# A nanobody interface with a bacterial HigB toxin

The starting design is a 120-residue nanobody (VHH) modelled against a bacterial HigB family toxin from a type II toxin-antitoxin system.

Target sequence: MKHSTTSRFWKCYDSLPVEIRTLADKNYDLLKSDSRHPSLHFKKVGKVWSVRIGIHHRAIAIEVDDGFLWMWIGLHSEYDKLIA

Starting nanobody: EVQLVESGGGLVQPGGSLTLSCAASGSTSLIAYMAWYRQAPGKKRELVAGILIIGFPSYMDSVKGRFTISRDNAKNSVYLQMNSLRAEDTAVYYCAAEVLERGGRVTTYWGQGTLVTVSS

Backbone model:
């Protein structure tokens, strides 16, 4: 299972507080080793896949042939607007 | 390899409108993200607007409400509707596409640029 990223994801990531970036890094490592870990809440929501980054943040991917392409990370409130 | 062809630039008066278009051709790789950048003389290239294959448009603050990005995935094309143009919008506008290659590498391809001049 491969994980790839867009520049849009990294632009979003770079705008986050350092503690959220650190948590995102930890959750990425956990996702690679155990994608079913309960703290991740890694699940399909409509046409995208979502993962939890702490209480207030989410990241979004699409499924591709060999894994996932991560496209966005940000606040849960912004996530709700994007997937509505 | 992916080639990007921009069109739609030109000379327009302040308050006017232009539509930029960009078509991607070449290999059939997945185009994850398409965007418009601009560069004015003596300034750094800046991201104007972008849109993911799933939608989710985003804009720099100074163009919100005036510019609209849209995407036709069937044609591998991206469009920038520019309304209420100002002199500060004068720049060369570049189309960019982020393509997911085999093996998971993401490669960015650039168009040649199209000049937008806002002047009376």

Residues are numbered sequentially along each chain, not by an antibody scheme. All structures and changes in binding described here are computed predictions rather than measurements.

All three of the binder's complementarity-determining regions (CDRs) meet the target. In CDR2, Leu52, Ile53 and Ile54 gather around target Met71, while Phe56 lies against target Ile60 and Leu82 and makes a backbone hydrogen bond to target Arg8. Tyr33 of CDR1 also rests on this arginine, and framework Leu47 meets target Lys11. In CDR3, Glu98 hydrogen-bonds to target Ser7, Leu100 touches target Val64, and the Gly104 backbone bonds to target Ser4. Each mutant is compared with its parent, the best design up to that point.

## The strand surface and the helix bearing target Arg8

Variant L100N has higher predicted affinity than its parent, the starting design. The new CDR3 asparagine keeps the contact with target Val64 and adds one with Leu69, on a target strand. Elsewhere, binder Phe56 picks up target Trp72, Tyr79 and Ile83, while binder Ile53 leaves target Met71. The benefit may therefore owe something to a resettling of the wider interface. L100N is carried forward.

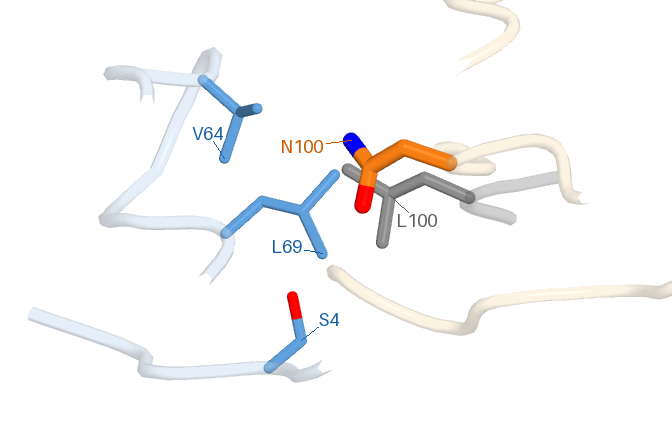
L100N with target Ser4, Val64 and Leu69, showing the old side chain in gray, the new one in orange and target residues in blue. Throughout, dashed lines are the polar contacts of just the one model drawn; the text counts only contacts that most of the models share.

If F56L is introduced into the binder, binding is predicted to weaken. In the parent, this CDR2 phenylalanine spans a hydrophobic patch formed by target Trp72, Tyr79, Leu82 and Ile83. Leucine preserves the backbone bond to target Arg8 but reaches only Leu82 in the patch, suggesting that hydrophobicity is not enough without coverage. Phe56 stays.

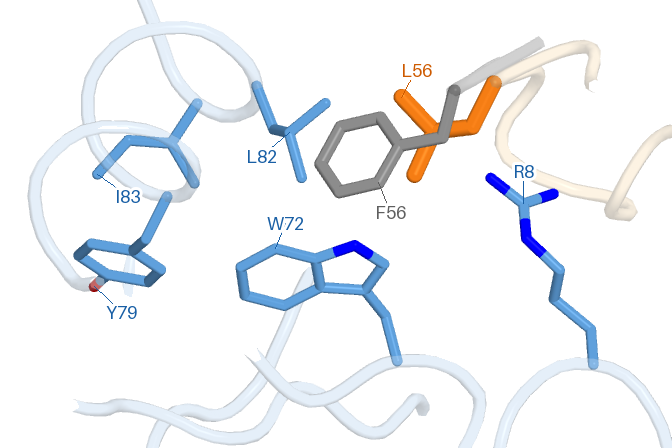
F56L with target Arg8, Trp72, Tyr79, Leu82 and Ile83.

Against the target, Y33N makes for a far worse predicted binder. The CDR1 tyrosine lies against target Arg8, whereas the mutant cannot be placed reliably, so its contacts are unknown. An aromatic ring offers arginine a broad surface that the short asparagine probably cannot replace. The swap is dropped.

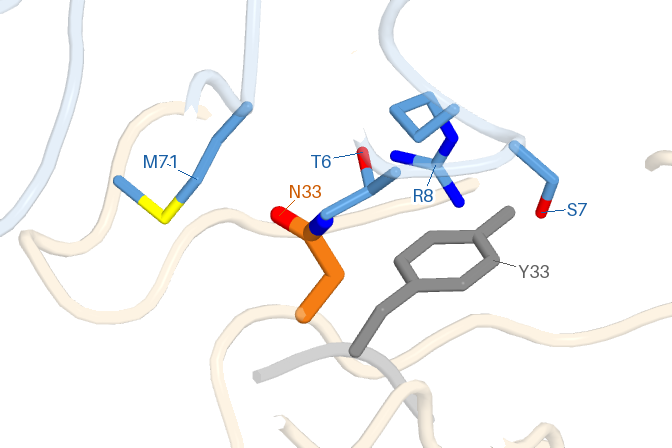
Y33N with target Thr6, Ser7, Arg8 and Met71.

The S58Y swap sharply lowers predicted affinity. Ser58 in CDR2 only grazes target Arg8, and the tyrosine finds no consistent partner on the target. A bulky ring may be hard to accommodate here, though so small a change in contacts does not explain so large a loss. The parent is kept.

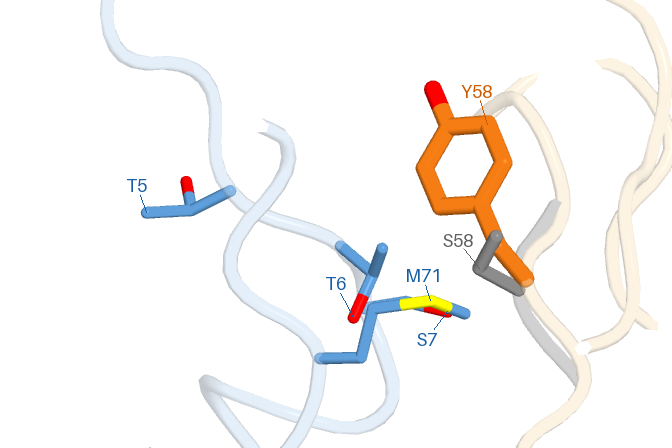
S58Y with target Thr5, Thr6, Ser7 and Met71, the parent binder superposed on the mutant's pose.

For variant F56V, computed affinity is far lower than the parent's. Valine retains the backbone bond to target Arg8 and the contact with target Leu82, but gives up Trp72, Tyr79 and Ile83 of the patch. Leucine lost the same partners, so the heavier penalty may reflect valine's still smaller surface or its branching next to the backbone. Phenylalanine is retained.

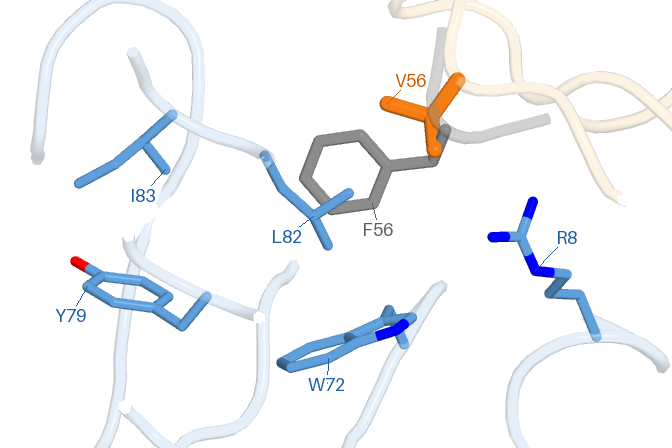
F56V with target Arg8, Trp72, Tyr79, Leu82 and Ile83.

If S58D is introduced, binding to the target is expected to improve. Where the binder's serine merely brushes target Arg8, aspartate settles against it and forms a salt bridge with target Lys11. These two basic residues lie about one helical turn apart, and a compact acidic side chain plausibly complements their charge without the bulk of tyrosine. S58D joins L100N in the parent.

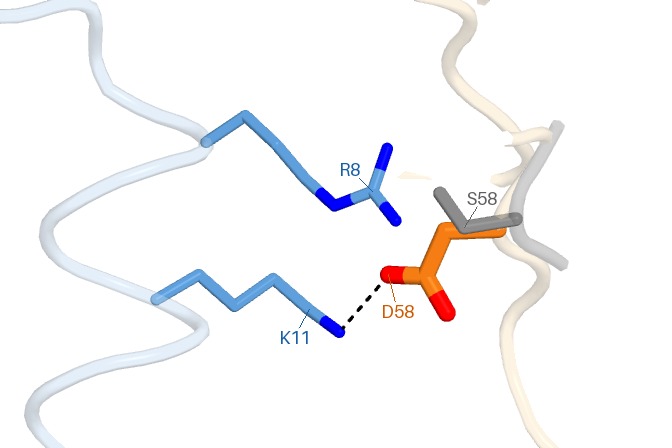
S58D with target Arg8 and Lys11.

F56Y makes for a worse binder in the prediction. Tyrosine keeps the backbone bond to target Arg8, adds packing against that residue, and still touches target Trp72 and Leu82. It loses target Tyr79 and Ile83, however, as both aliphatic replacements do. The hydroxyl may prevent the ring from seating fully in this nonpolar patch, and the swap is not kept.

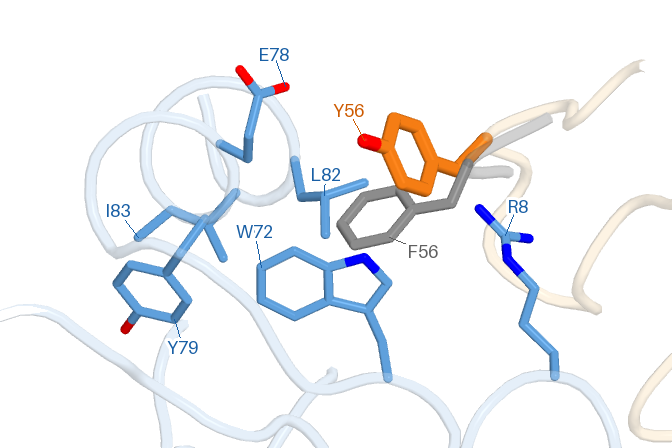
F56Y with target Arg8, Trp72, Glu78, Tyr79, Leu82 and Ile83.

## The target's N-terminal segment

The effect of G104N is to raise predicted affinity. In the current parent, this CDR3 glycine offers only a backbone hydrogen bond to target Asp66. Asparagine bonds to the main chain of target Lys2 and Phe68 and to target Ser4, and nestles against target Lys2, Val64 and Asp66. An amide both donates and accepts hydrogen bonds, which likely suits the polar groups available on these strands. Binder Gly103 loses its backbone bond to target Lys2, while binder Tyr33 gains contact with target Thr6. The parent now carries L100N, S58D and G104N.

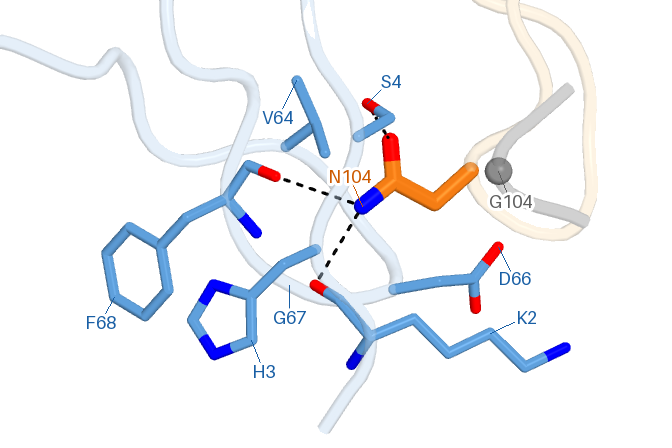
G104N with target Lys2, His3, Ser4, Val64, Asp66, Gly67 and Phe68.

Variant Y33N, made on this updated parent, has far lower predicted affinity. The tyrosine's packing against target Thr6 and Arg8 gives way to a glancing touch on target Ser7. Binder Glu98 picks up target Thr6, but binder Ala32 loses target Leu69. A large loss in two backgrounds suggests that asparagine is too short to support the arginine, and Tyr33 stays.

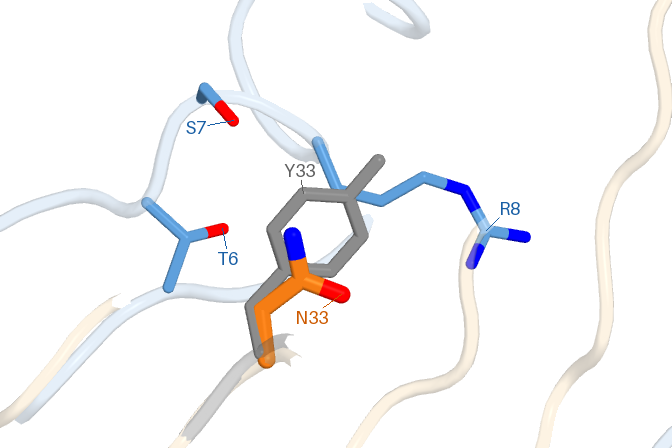
Y33N with target Thr6, Ser7 and Arg8.

If L52F is introduced into CDR2, modelled binding weakens greatly. Phenylalanine touches target Arg8 and Met71 just as leucine does, and binder Asp58 even gains a salt bridge to that arginine. However, binder Ala32, Tyr33 and Leu47 lose target Leu69, Thr6 and Lys11, respectively. The ring appears to fit only by displacing its neighbors, and the parent keeps leucine.

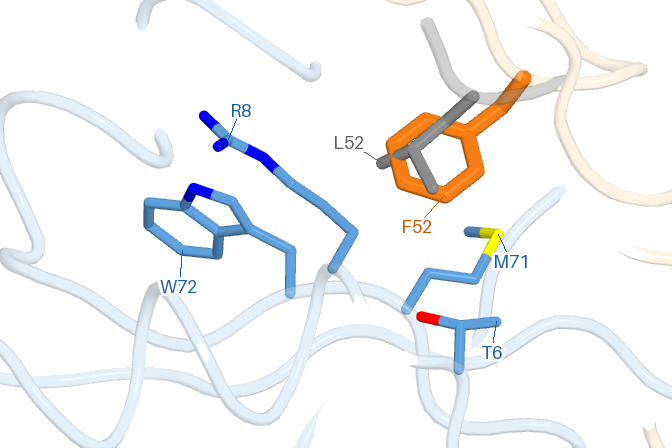
L52F with target Thr6, Arg8, Met71 and Trp72.

Against the target, E98R is predicted to make a much poorer binder. Glu98 in CDR3 hydrogen-bonds to both the backbone and side chain of target Ser7, at the start of a helix, where a carboxylate is generally well suited. Arginine reverses the charge and cannot accept those bonds. This is a likely cause, but the mutant yields no trustworthy arrangement in which to check it. The swap is discarded.

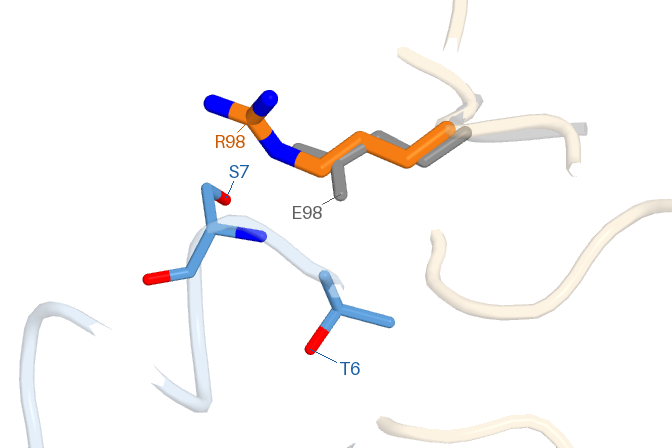
E98R with target Thr6 and Ser7, the mutant superposed on the parent's pose.

The Y33E swap lowers computed affinity. Glutamate stays against target Arg8 and forms a salt bridge with it, but lacks tyrosine's contact with target Thr6. Although binder Ile53 regains target Met71, binder Ala32 loses target Leu69 and binder Phe56 loses target Tyr79 and Ile83. Holding on to the arginine may explain why glutamate costs less than asparagine, yet the charge pair does not seem to replace the ring's packing. Tyrosine is retained.

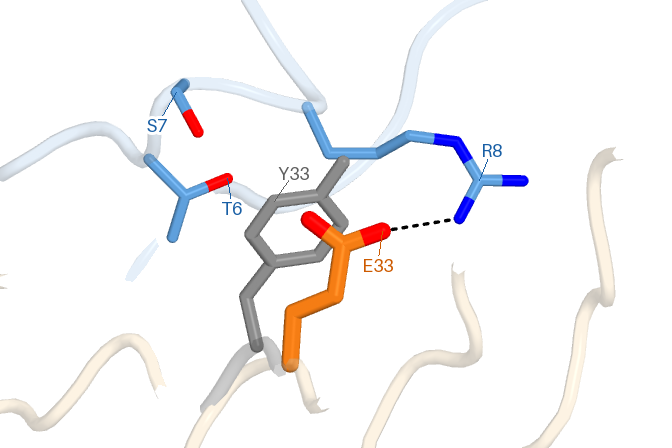
Y33E with target Thr6, Ser7 and Arg8.

## Around target Thr6, Leu69 and Met71

Variant V106L has predicted affinity similar to the parent's. The CDR3 valine skims target Ser4, Thr5 and Leu69, whereas leucine makes fuller contact with target Thr6 and Leu69. Binder Ile53 gains target Met71, but binder Tyr33 loses target Thr6, so the gains and losses may cancel. The swap is not carried forward.

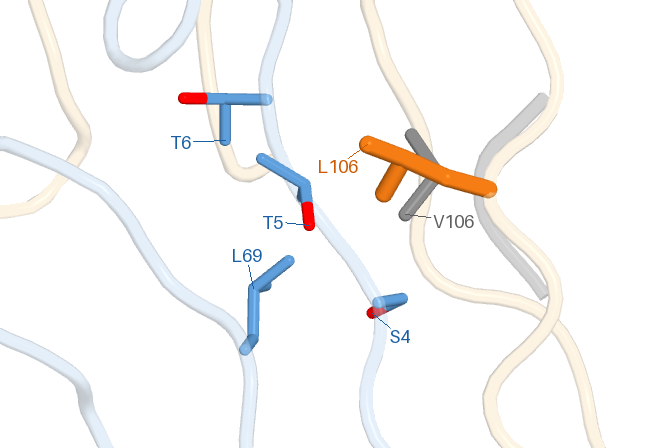
V106L with target Ser4, Thr5, Thr6 and Leu69.

If V106Y is introduced, binding is expected to weaken severely. Tyrosine trades valine's light contacts for a marginal one with target Ser7. Binder Ala32, Tyr33 and Asn100 also lose target Leu69, Thr6 and Val64, respectively. The site seems to have room for leucine but not for a long, rigid aromatic group. Valine remains.

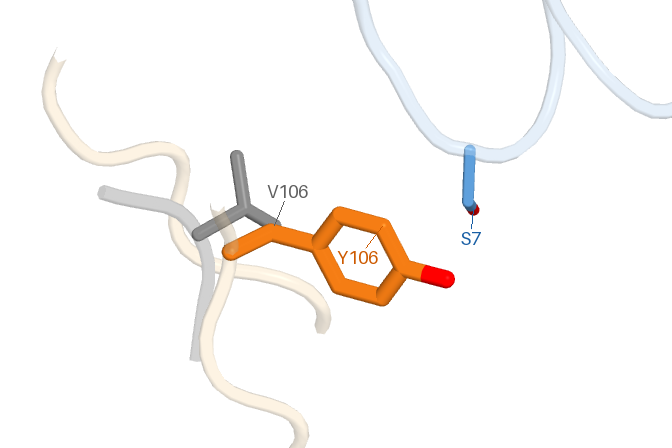
V106Y with target Ser7, the parent binder superposed on the mutant's pose.

A32L makes for a far worse predicted binder. The CDR1 alanine sits against target Leu69, and leucine extends to target Met71 as well. Binder Leu52, Ile53 and Ile54 gain target Trp72, Met71 and Ile60, respectively. In exchange, binder Tyr33 and Leu47 lose target Thr6 and Lys11, and the backbone bond from binder Phe56 to target Arg8 disappears. The added bulk may tilt the nanobody away from the Arg8 helix at a cost the extra packing cannot repay. Alanine is kept.

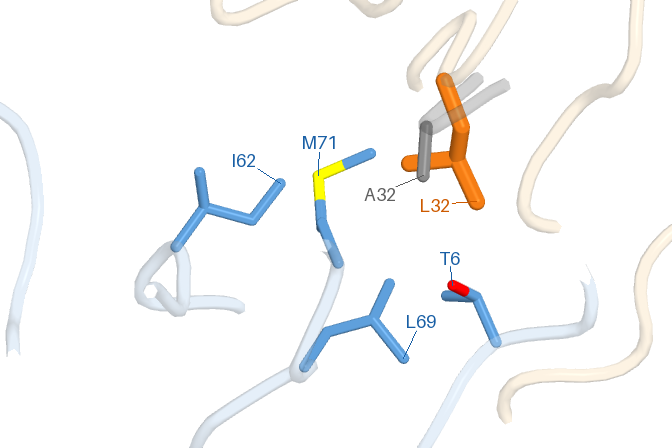
A32L with target Thr6, Ile62, Leu69 and Met71.

The L52H swap greatly lowers modelled affinity. Histidine keeps leucine's contacts with target Arg8 and Met71 and adds packing and a hydrogen bond with target Thr6. Binder Asp58 gains a salt bridge to target Arg8, but binder Phe56 exchanges target Tyr79 and Ile83 for Ile60, and binder Leu30 loses target Ile62. As with phenylalanine, a flat ring here seems to disturb the surrounding fit. Leu52 stays.

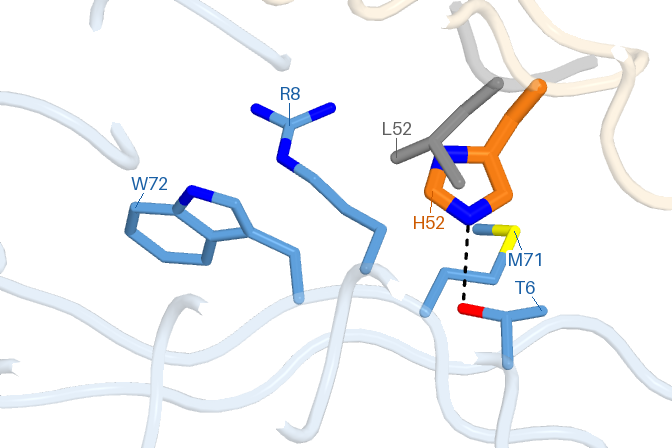
L52H with target Thr6, Arg8, Met71 and Trp72.

## The interface as a whole

The best design combines S58D, L100N and G104N. It is predicted to bind far better than the starting nanobody, and its interface is modelled with confidence.

Final nanobody: EVQLVESGGGLVQPGGSLTLSCAASGSTSLIAYMAWYRQAPGKKRELVAGILIIGFPDYMDSVKGRFTISRDNAKNSVYLQMNSLRAEDTAVYYCAAEVNERGNRVTTYWGQGTLVTVSS

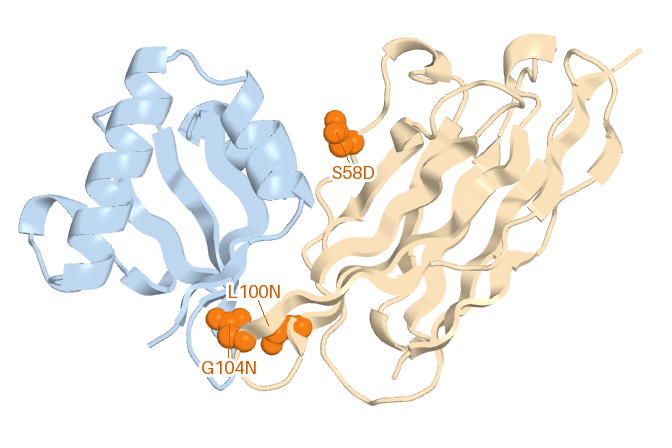
The whole final complex, with the target in pale blue, the binder in pale orange and the side chains changed by S58D, L100N and G104N as orange spheres.

The predictions favor a binder that surrounds the target helix bearing Ser7, Arg8 and Lys11 while covering the nearby hydrophobic surface. On the binder, this means tyrosine at 33 and leucine at 52 against target Arg8, a short acid at 58 for target Lys11, and glutamate at 98 for target Ser7. Phenylalanine at 56 best covers target Trp72, Tyr79, Leu82 and Ile83. In CDR3, asparagine is favored at 100, beside target Val64 and Leu69, and at 104, where it hydrogen-bonds to the target's strands.

The predictions disfavor shrinking or hydroxylating binder Phe56, replacing Tyr33 with a smaller polar residue, and reversing the charge at 98. They also argue against leucine at 32 and against rings at 52, 58 or 106. On this target, an added contact is a poor guide to predicted affinity unless the rest of the interface stays seated.